Engineer: The target is the THUMP domain of Escherichia coli tRNA sulfurtransferase: LAIRDALTRIPGIHHILEVEDVPFTDMHDIFEKALVQYRDQLEGKTFCVRVKRRGKHDFSSIDVERYVGGGLNQHIESARVKLTNPDVTVHLEVEDDRLLLIKGR

The starting design is a 93-residue minibinder: MSKQEEAKKDIKEEIEKLLKDEPELKEMALKLLERIFKKFPNDYKIAGMLIPVFLTAKSIEEMFKDSKKTAEMHFGKGSEKFKKLDKVLKELQ

How does it sit?

Analyst: All structures and binding effects here are computed, not measured. Binder helix 1 lies along the target loop from Arg80 to Thr84. Helix 3 spans that loop and the target helix carrying Arg66, Gly70 and Gln74, while helix 4 meets target Arg66 and Tyr67. Each round is compared with the reference, the best design so far.

Engineer: Helix 1's Glu14 touches target Lys82 and hydrogen-bonds to Thr84 and the Leu83 backbone. Is binding lost with glutamate 14 to aspartate?

Analyst: No, predicted binding is preserved, and the reference stays. Asp14 keeps those bonds and adds one to the target's Thr84 backbone, so the shorter acid apparently still reaches.

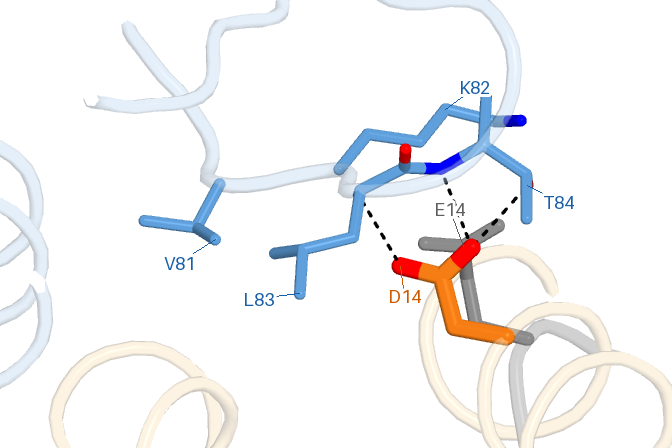
Glutamate 14 (gray) to aspartate (orange), with target Val81, Lys82, Leu83 and Thr84 in blue. Each close-up shows one of several predicted models, with close polar atoms joined by dashes; some don't hold up in repeat predictions, and the text doesn't count them.

Engineer: At that same loop contact, should I prioritize glutamate 14 to lysine?

Analyst: No, predicted binding falls sharply. No reliable bound arrangement emerges, but lysine cannot accept hydrogen bonds as the acids do, and target Lys82 may repel it.

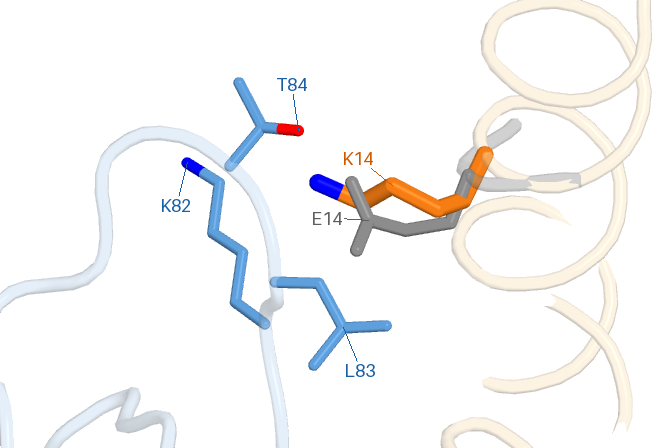
Glutamate 14 to lysine, with target Lys82, Leu83 and Thr84.

Engineer: Helix 3's Leu55 rests against target Leu83. Leucine 55 to arginine would impair recognition. True?

Analyst: True, and severely in the prediction. Arg55 still touches target Leu83 and forms a salt bridge with Glu65, which probably cannot repay putting a charge into a hydrophobic contact.

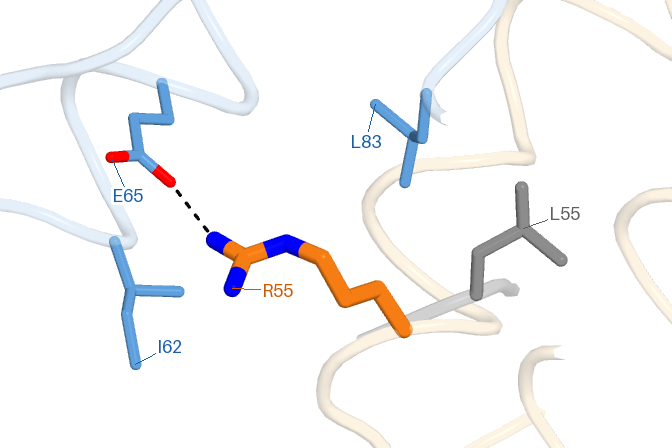
Leucine 55 to arginine, with target Ile62, Glu65 and Leu83.

Engineer: Tyr44, in a binder loop, touches and hydrogen-bonds to target Glu77. What does tyrosine 44 to asparagine do to affinity?

Analyst: Predicted affinity holds steady, and the edit is not kept. Asn44 has no lasting target contact, suggesting that the tyrosine's bonds contribute little.

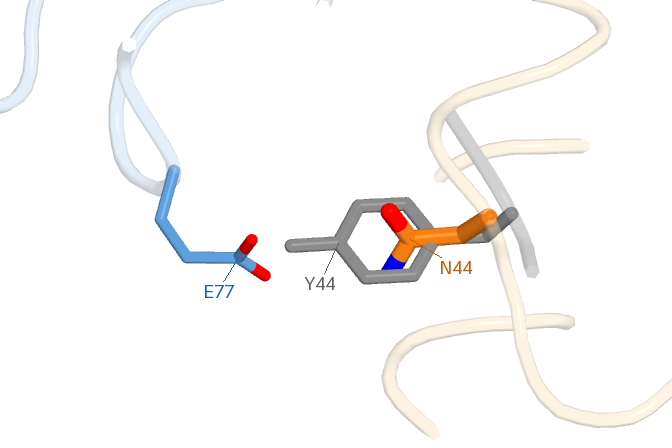
Tyrosine 44 to asparagine, with target Glu77.

Engineer: Helix 4's His74 lies over target Tyr67, Gly70 and Gly71, bonding to the backbone there. Does histidine 74 to asparagine weaken or strengthen the grip?

Analyst: Neither, the modelled grip is essentially unchanged, so His74 stays. Asn74 only grazes that patch, so the ring's contacts seem dispensable in this design.

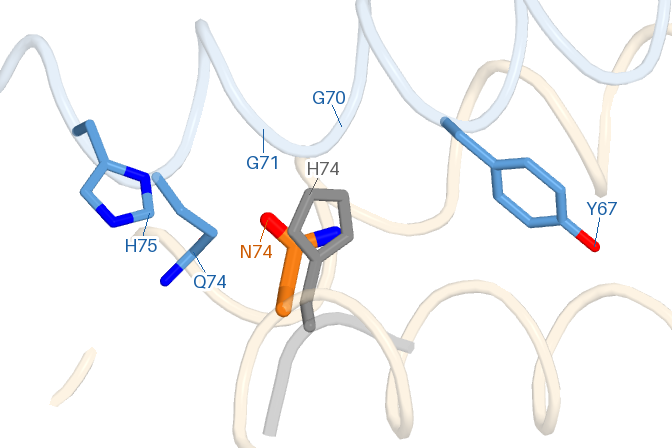
Histidine 74 to asparagine, with target Tyr67, Gly70, Gly71 and Gln74.

Engineer: Neighbouring Met73 touches target Met27 and Tyr67. True or false: the methionine 73 to phenylalanine variant binds less tightly than the reference.

Analyst: False, computed binding is roughly equal, and Met73 stays. Phe73 meets the same two residues, so either hydrophobic side chain appears to serve.

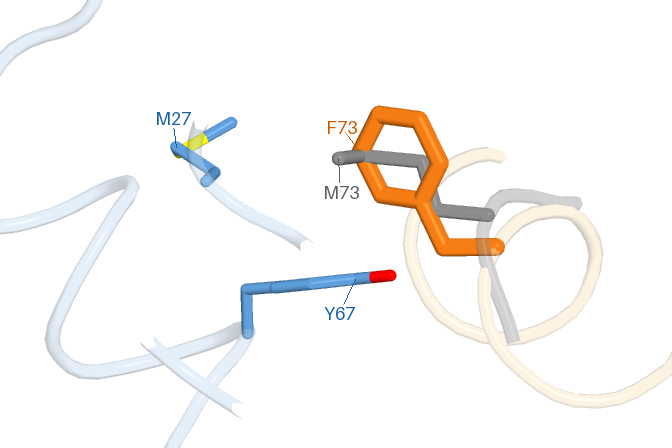
Methionine 73 to phenylalanine, with target Met27 and Tyr67.

Engineer: Helix 3's Met49 sits against target Gly70 and Gln74. Is binding lost with methionine 49 to leucine?

Analyst: No, predicted binding improves, making this the reference. Leu49 keeps both contacts, and the backbone bond to target Asn73 passes from binder Lys45 to Gly48. Glycine leaves the target helix surface exposed, and the less flexible leucine may cover it with a smaller loss of freedom.

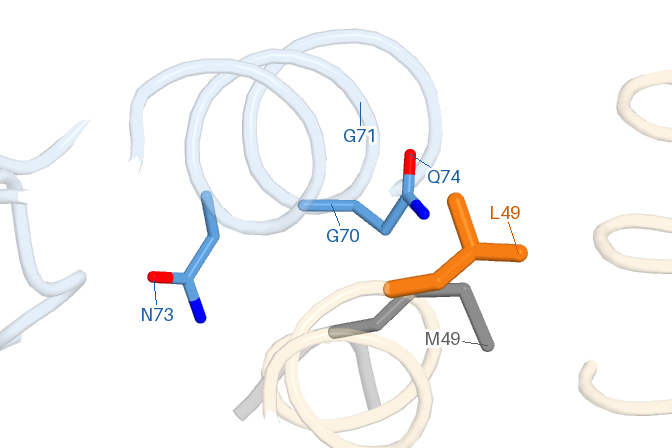
Methionine 49 to leucine, with target Gly70, Asn73 and Gln74.

Engineer: With Leu49 in place, Glu14 touches target Lys82 and bonds to Leu83 and Thr84. Should I prioritize glutamate 14 to aspartate here?

Analyst: No, predicted binding falls. Asp14 keeps the loop bonds, so its own contacts don't explain the decline. Contacts shift elsewhere, and the edit's effect seems to depend on the surrounding sequence.

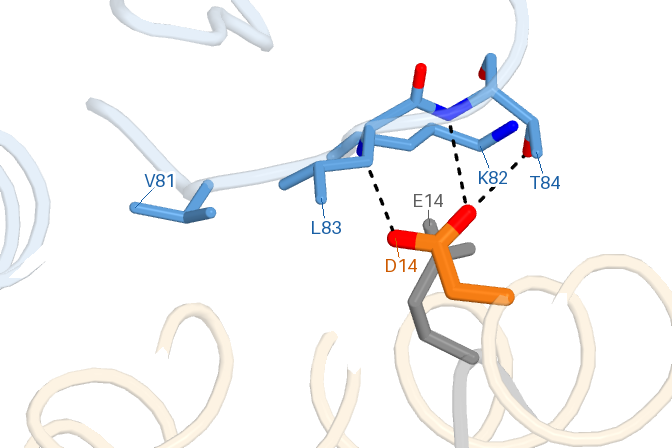
Glutamate 14 to aspartate, with target Val81, Lys82, Leu83 and Thr84.

Engineer: Helix 3's Ile51 leans on target Val81. Isoleucine 51 to methionine would impair recognition. True?

Analyst: Not true, recognition is predicted to improve, and Met51 joins Leu49 in the reference. It only brushes target Asn73 and Val81, and binder Glu14 loosens its hold on the loop. The contacts don't account for this gain.

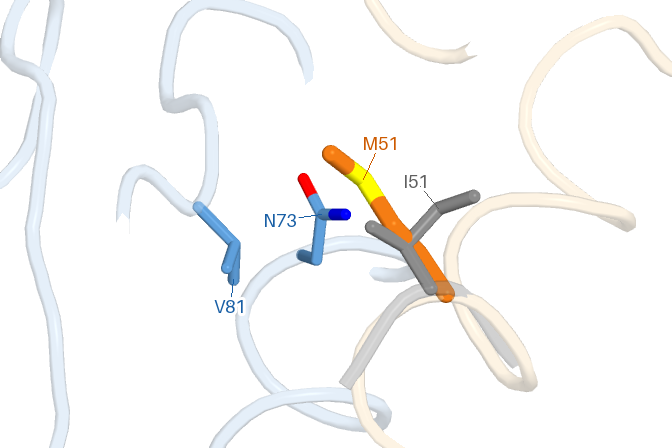
Isoleucine 51 to methionine, with target Asn73 and Val81.

Engineer: This round combines glutamate 14 to aspartate with threonine 70 to glutamine and phenylalanine 75 to leucine in helix 4. Glu14 skims the target loop, Thr70 touches target Tyr67, and Phe75 grazes target Gln74. What happens to affinity?

Analyst: Nothing meaningful in the prediction, so the reference stands. Asp14 bonds to target Leu83 and Thr84, Gln70 bonds to the target's Arg66 backbone, and Leu75 makes only faint contact. Gains and losses may cancel.

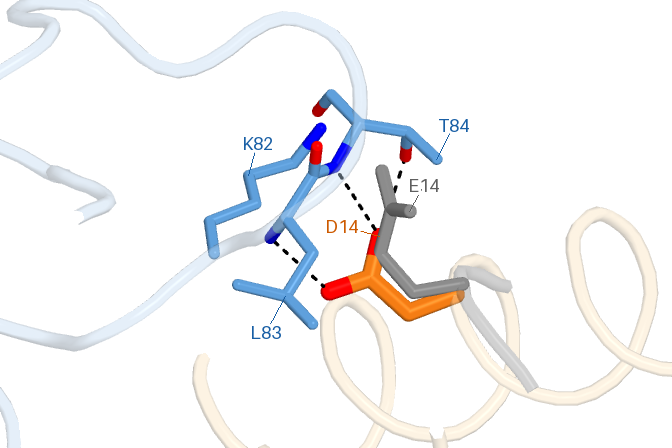
Glutamate 14 to aspartate, with the old binder overlaid on the new pose beside target Lys82, Leu83 and Thr84.

Engineer: Helix 3's Lys45 bonds to the target backbone at Asn73, Ile76, Glu77 and Ala79. Leu55 touches target Leu83, and His74 meets target His28, Phe31, Tyr67 and His75. Do lysine 45 to asparagine, leucine 55 to tryptophan and histidine 74 to tryptophan together weaken or strengthen the grip?

Analyst: They greatly weaken the modelled grip. Both tryptophans find contacts, but of those backbone partners Asn45 reaches only target Glu77. Losing lysine's reach and charge could be responsible, as could the added bulk.

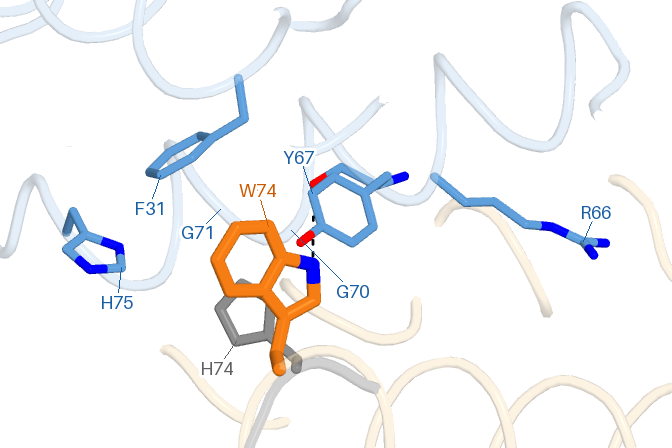
Histidine 74 to tryptophan, with the old binder overlaid on the new pose beside target Phe31, Tyr67 and His75.

Engineer: Thr70 rests on target Tyr67. True or false: the threonine 70 to glutamate variant binds less tightly than the reference.

Analyst: True, it is predicted to bind less tightly. The binder shifts, and Glu70 touches target Arg66 without forming a salt bridge. Another acid may be unwelcome near binder Asp66.

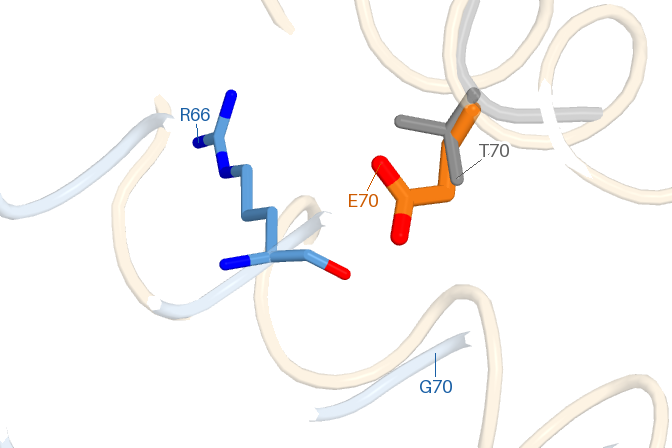
Threonine 70 to glutamate, with the old binder overlaid on the new pose beside target Arg66 and Gly70.

Engineer: Glu14 only skims target Val81, Lys82 and Leu83 in this reference. Is binding lost with glutamate 14 to isoleucine?

Analyst: Yes, predicted binding declines steeply. There is no trustworthy structure to inspect, but a branched, nonpolar side chain probably suits the loop's exposed polar groups poorly.

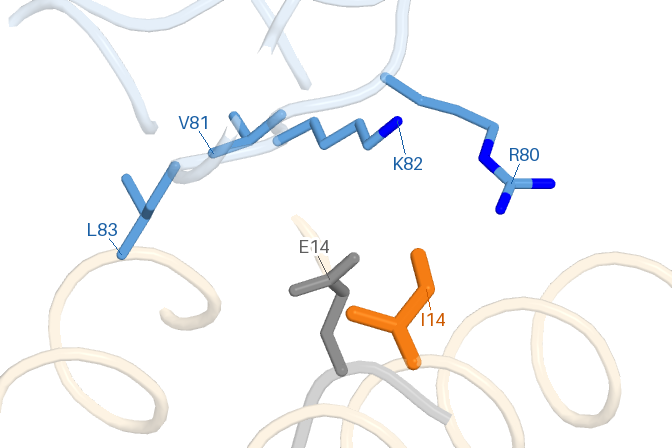
Glutamate 14 to isoleucine, with target Arg80, Val81, Lys82 and Leu83.

Engineer: Phe75 lightly contacts target Gln74. Should I prioritize phenylalanine 75 to leucine alone?

Analyst: No, expected binding falls. Leu75 makes similarly light contact, but binder Thr70 leaves target Tyr67, and binder His74 loses its bond to target His75. The ring may help position helix 4.

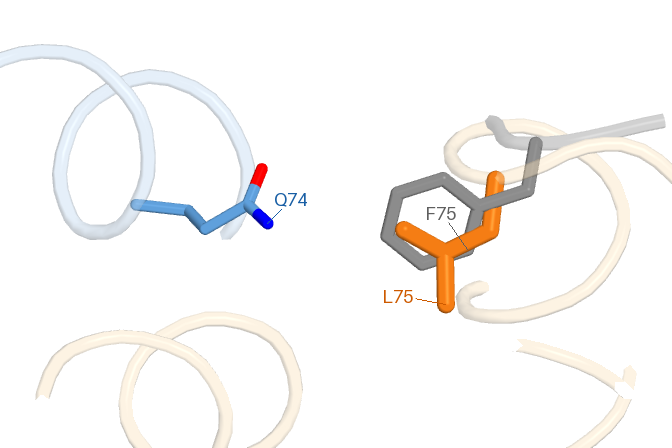
Phenylalanine 75 to leucine, with target Gln74.

Engineer: Helix 3's Pro52 nestles against target Arg66, Gly69 and Gly70. Proline 52 to glutamine would impair recognition. True?

Analyst: True, predicted recognition suffers badly. Gln52 touches target Arg66 and Leu83 but leaves both glycines. A compact, nonpolar ring probably fits here better than a long polar chain.

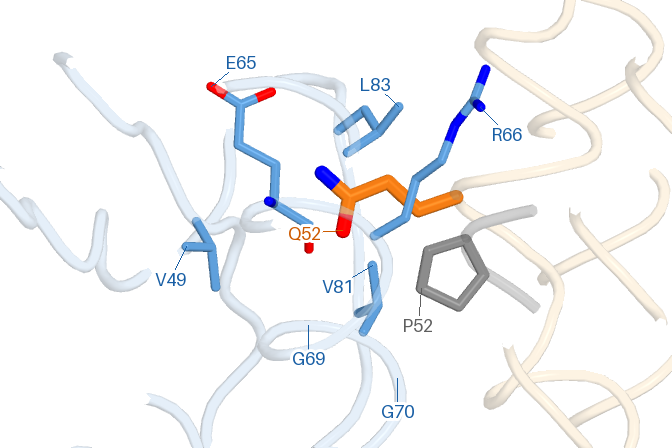
Proline 52 to glutamine, with target Arg66, Gly69, Gly70 and Leu83.

Engineer: Helix 1's Ile11 has no stable target contact, Glu14 skims the loop, and Thr70 touches target Tyr67. What do isoleucine 11 to histidine, glutamate 14 to aspartate and threonine 70 to glutamine do to affinity?

Analyst: They raise predicted affinity, and all three enter the reference. His11 brushes target Val81, Asp14 bonds to target Leu83 and Thr84, and Gln70 bonds to the target's Arg66 backbone. Binder Glu13 also pairs with target Lys82. Securing both loop and helix may help, though no single edit can take the credit.

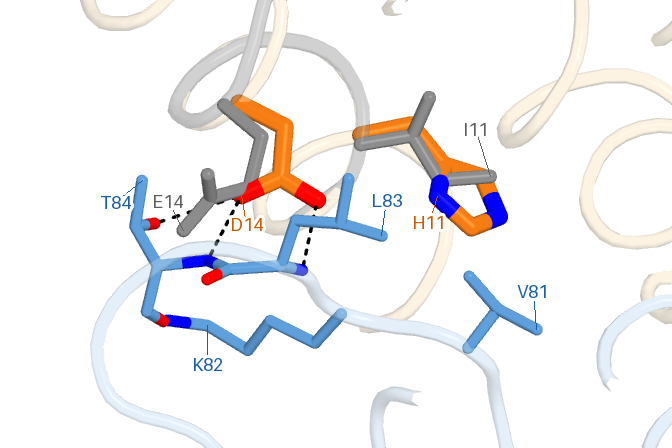
Glutamate 14 to aspartate and isoleucine 11 to histidine, with the old binder overlaid on the new pose beside target Val81 through Thr84.

Engineer: Gln70 now holds the target's Arg66 backbone, while Met73 and His74 contact target Tyr67. Do glutamine 70 to threonine, methionine 73 to leucine and histidine 74 to asparagine weaken or strengthen the grip?

Analyst: They weaken the computed grip. Leu73 still meets target Tyr67, but Thr70 has no steady partner and Asn74 only grazes target Gln74. Helix 4's lost bonds to the target backbone are a plausible shared cause.

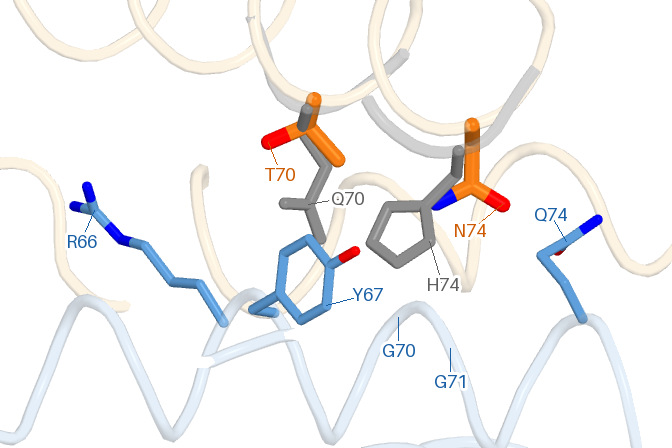
Histidine 74 to asparagine and glutamine 70 to threonine, with target Arg66, Tyr67 and Gln74.

Engineer: Pro52 touches target Arg66 and Val81, Gln70 bonds to target Arg66, and Phe75 rests on target Gln74. True or false: combining proline 52 to tryptophan, glutamine 70 to threonine and phenylalanine 75 to leucine loosens binding.

Analyst: True, predicted binding is weaker. Trp52 reaches widely, including to target Phe47, Val49 and Leu83, while Thr70 and Leu75 largely let go. The broader contact apparently doesn't compensate, though tryptophan's own effect cannot be separated.

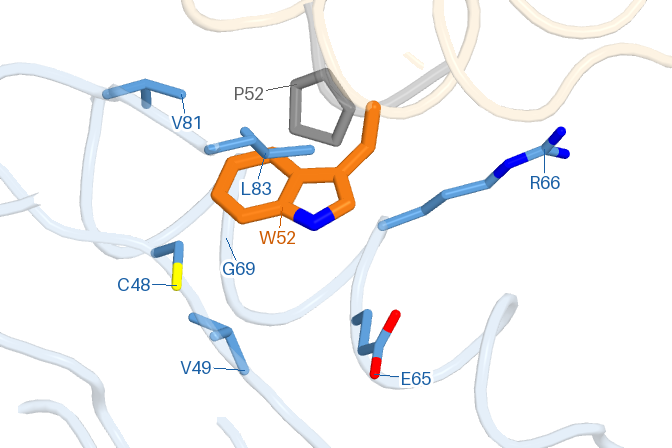
Proline 52 to tryptophan, with target Val49, Arg66, Val81 and Leu83.

Engineer: Helix 1's Lys17 touches target Thr84, Lys45 holds its backbone partners, and helix 4's Asp66 pairs with target Arg66. Is binding lost with lysine 17 to histidine, lysine 45 to arginine and aspartate 66 to glutamate?

Analyst: No, predicted binding is preserved, and the reference stays. His17 still touches target Thr84, Arg45 bonds to target Asn73 and Gln74, and Glu66 loses the salt bridge and sits near target Asp63, a like charge. New helix 1 contacts with target Arg80 may offset that.

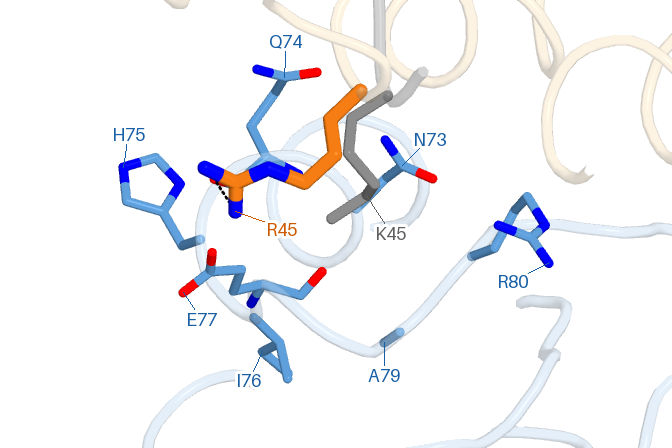
Lysine 45 to arginine, with target Asn73, Gln74 and Glu77.

Engineer: Which design is best overall?

Analyst: The one with His11, Asp14, Leu49, Met51 and Gln70, predicted to bind far better than the start and modelled with a confident interface: MSKQEEAKKDHKEDIEKLLKDEPELKEMALKLLERIFKKFPNDYKIAGLLMPVFLTAKSIEEMFKDSKKQAEMHFGKGSEKFKKLDKVLKELQ

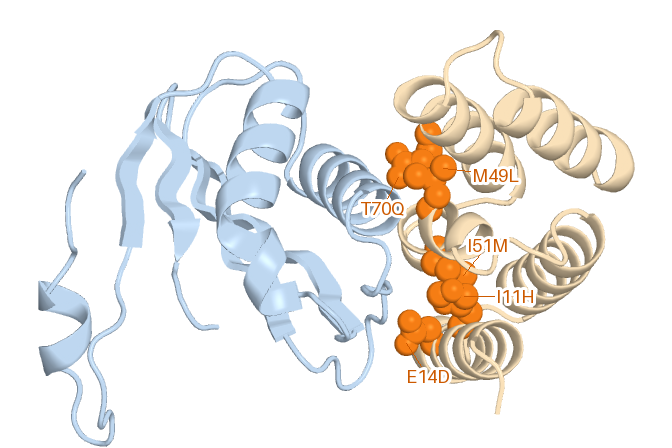
The final complex, with the target pale blue, the binder pale orange and side chains that differ from the start as orange spheres.

Engineer: What does this target want from a binder?

Analyst: Along the target's Lys82 to Thr84 loop, the predictions favor an acid at binder position 14, with the better length depending on context. In helix 3 they favor a long, positive side chain at 45, although that was only varied alongside other edits, plus leucine at 49, methionine at 51, compact proline at 52 and hydrophobic leucine at 55.

In helix 4, the favored design surrounds target Arg66 with binder Glu62, Asp66 and neutral Gln70, covers target Tyr67 with a hydrophobic residue at 73, and keeps Phe75. Binder positions 44 and 74 each tolerate asparagine in the starting design.

The predictions argue most strongly against lysine or isoleucine at 14, glutamine at 52 and arginine at 55, and also against glutamate at 70 and leucine at 75. They favor matching each patch's chemistry over simply adding contacts.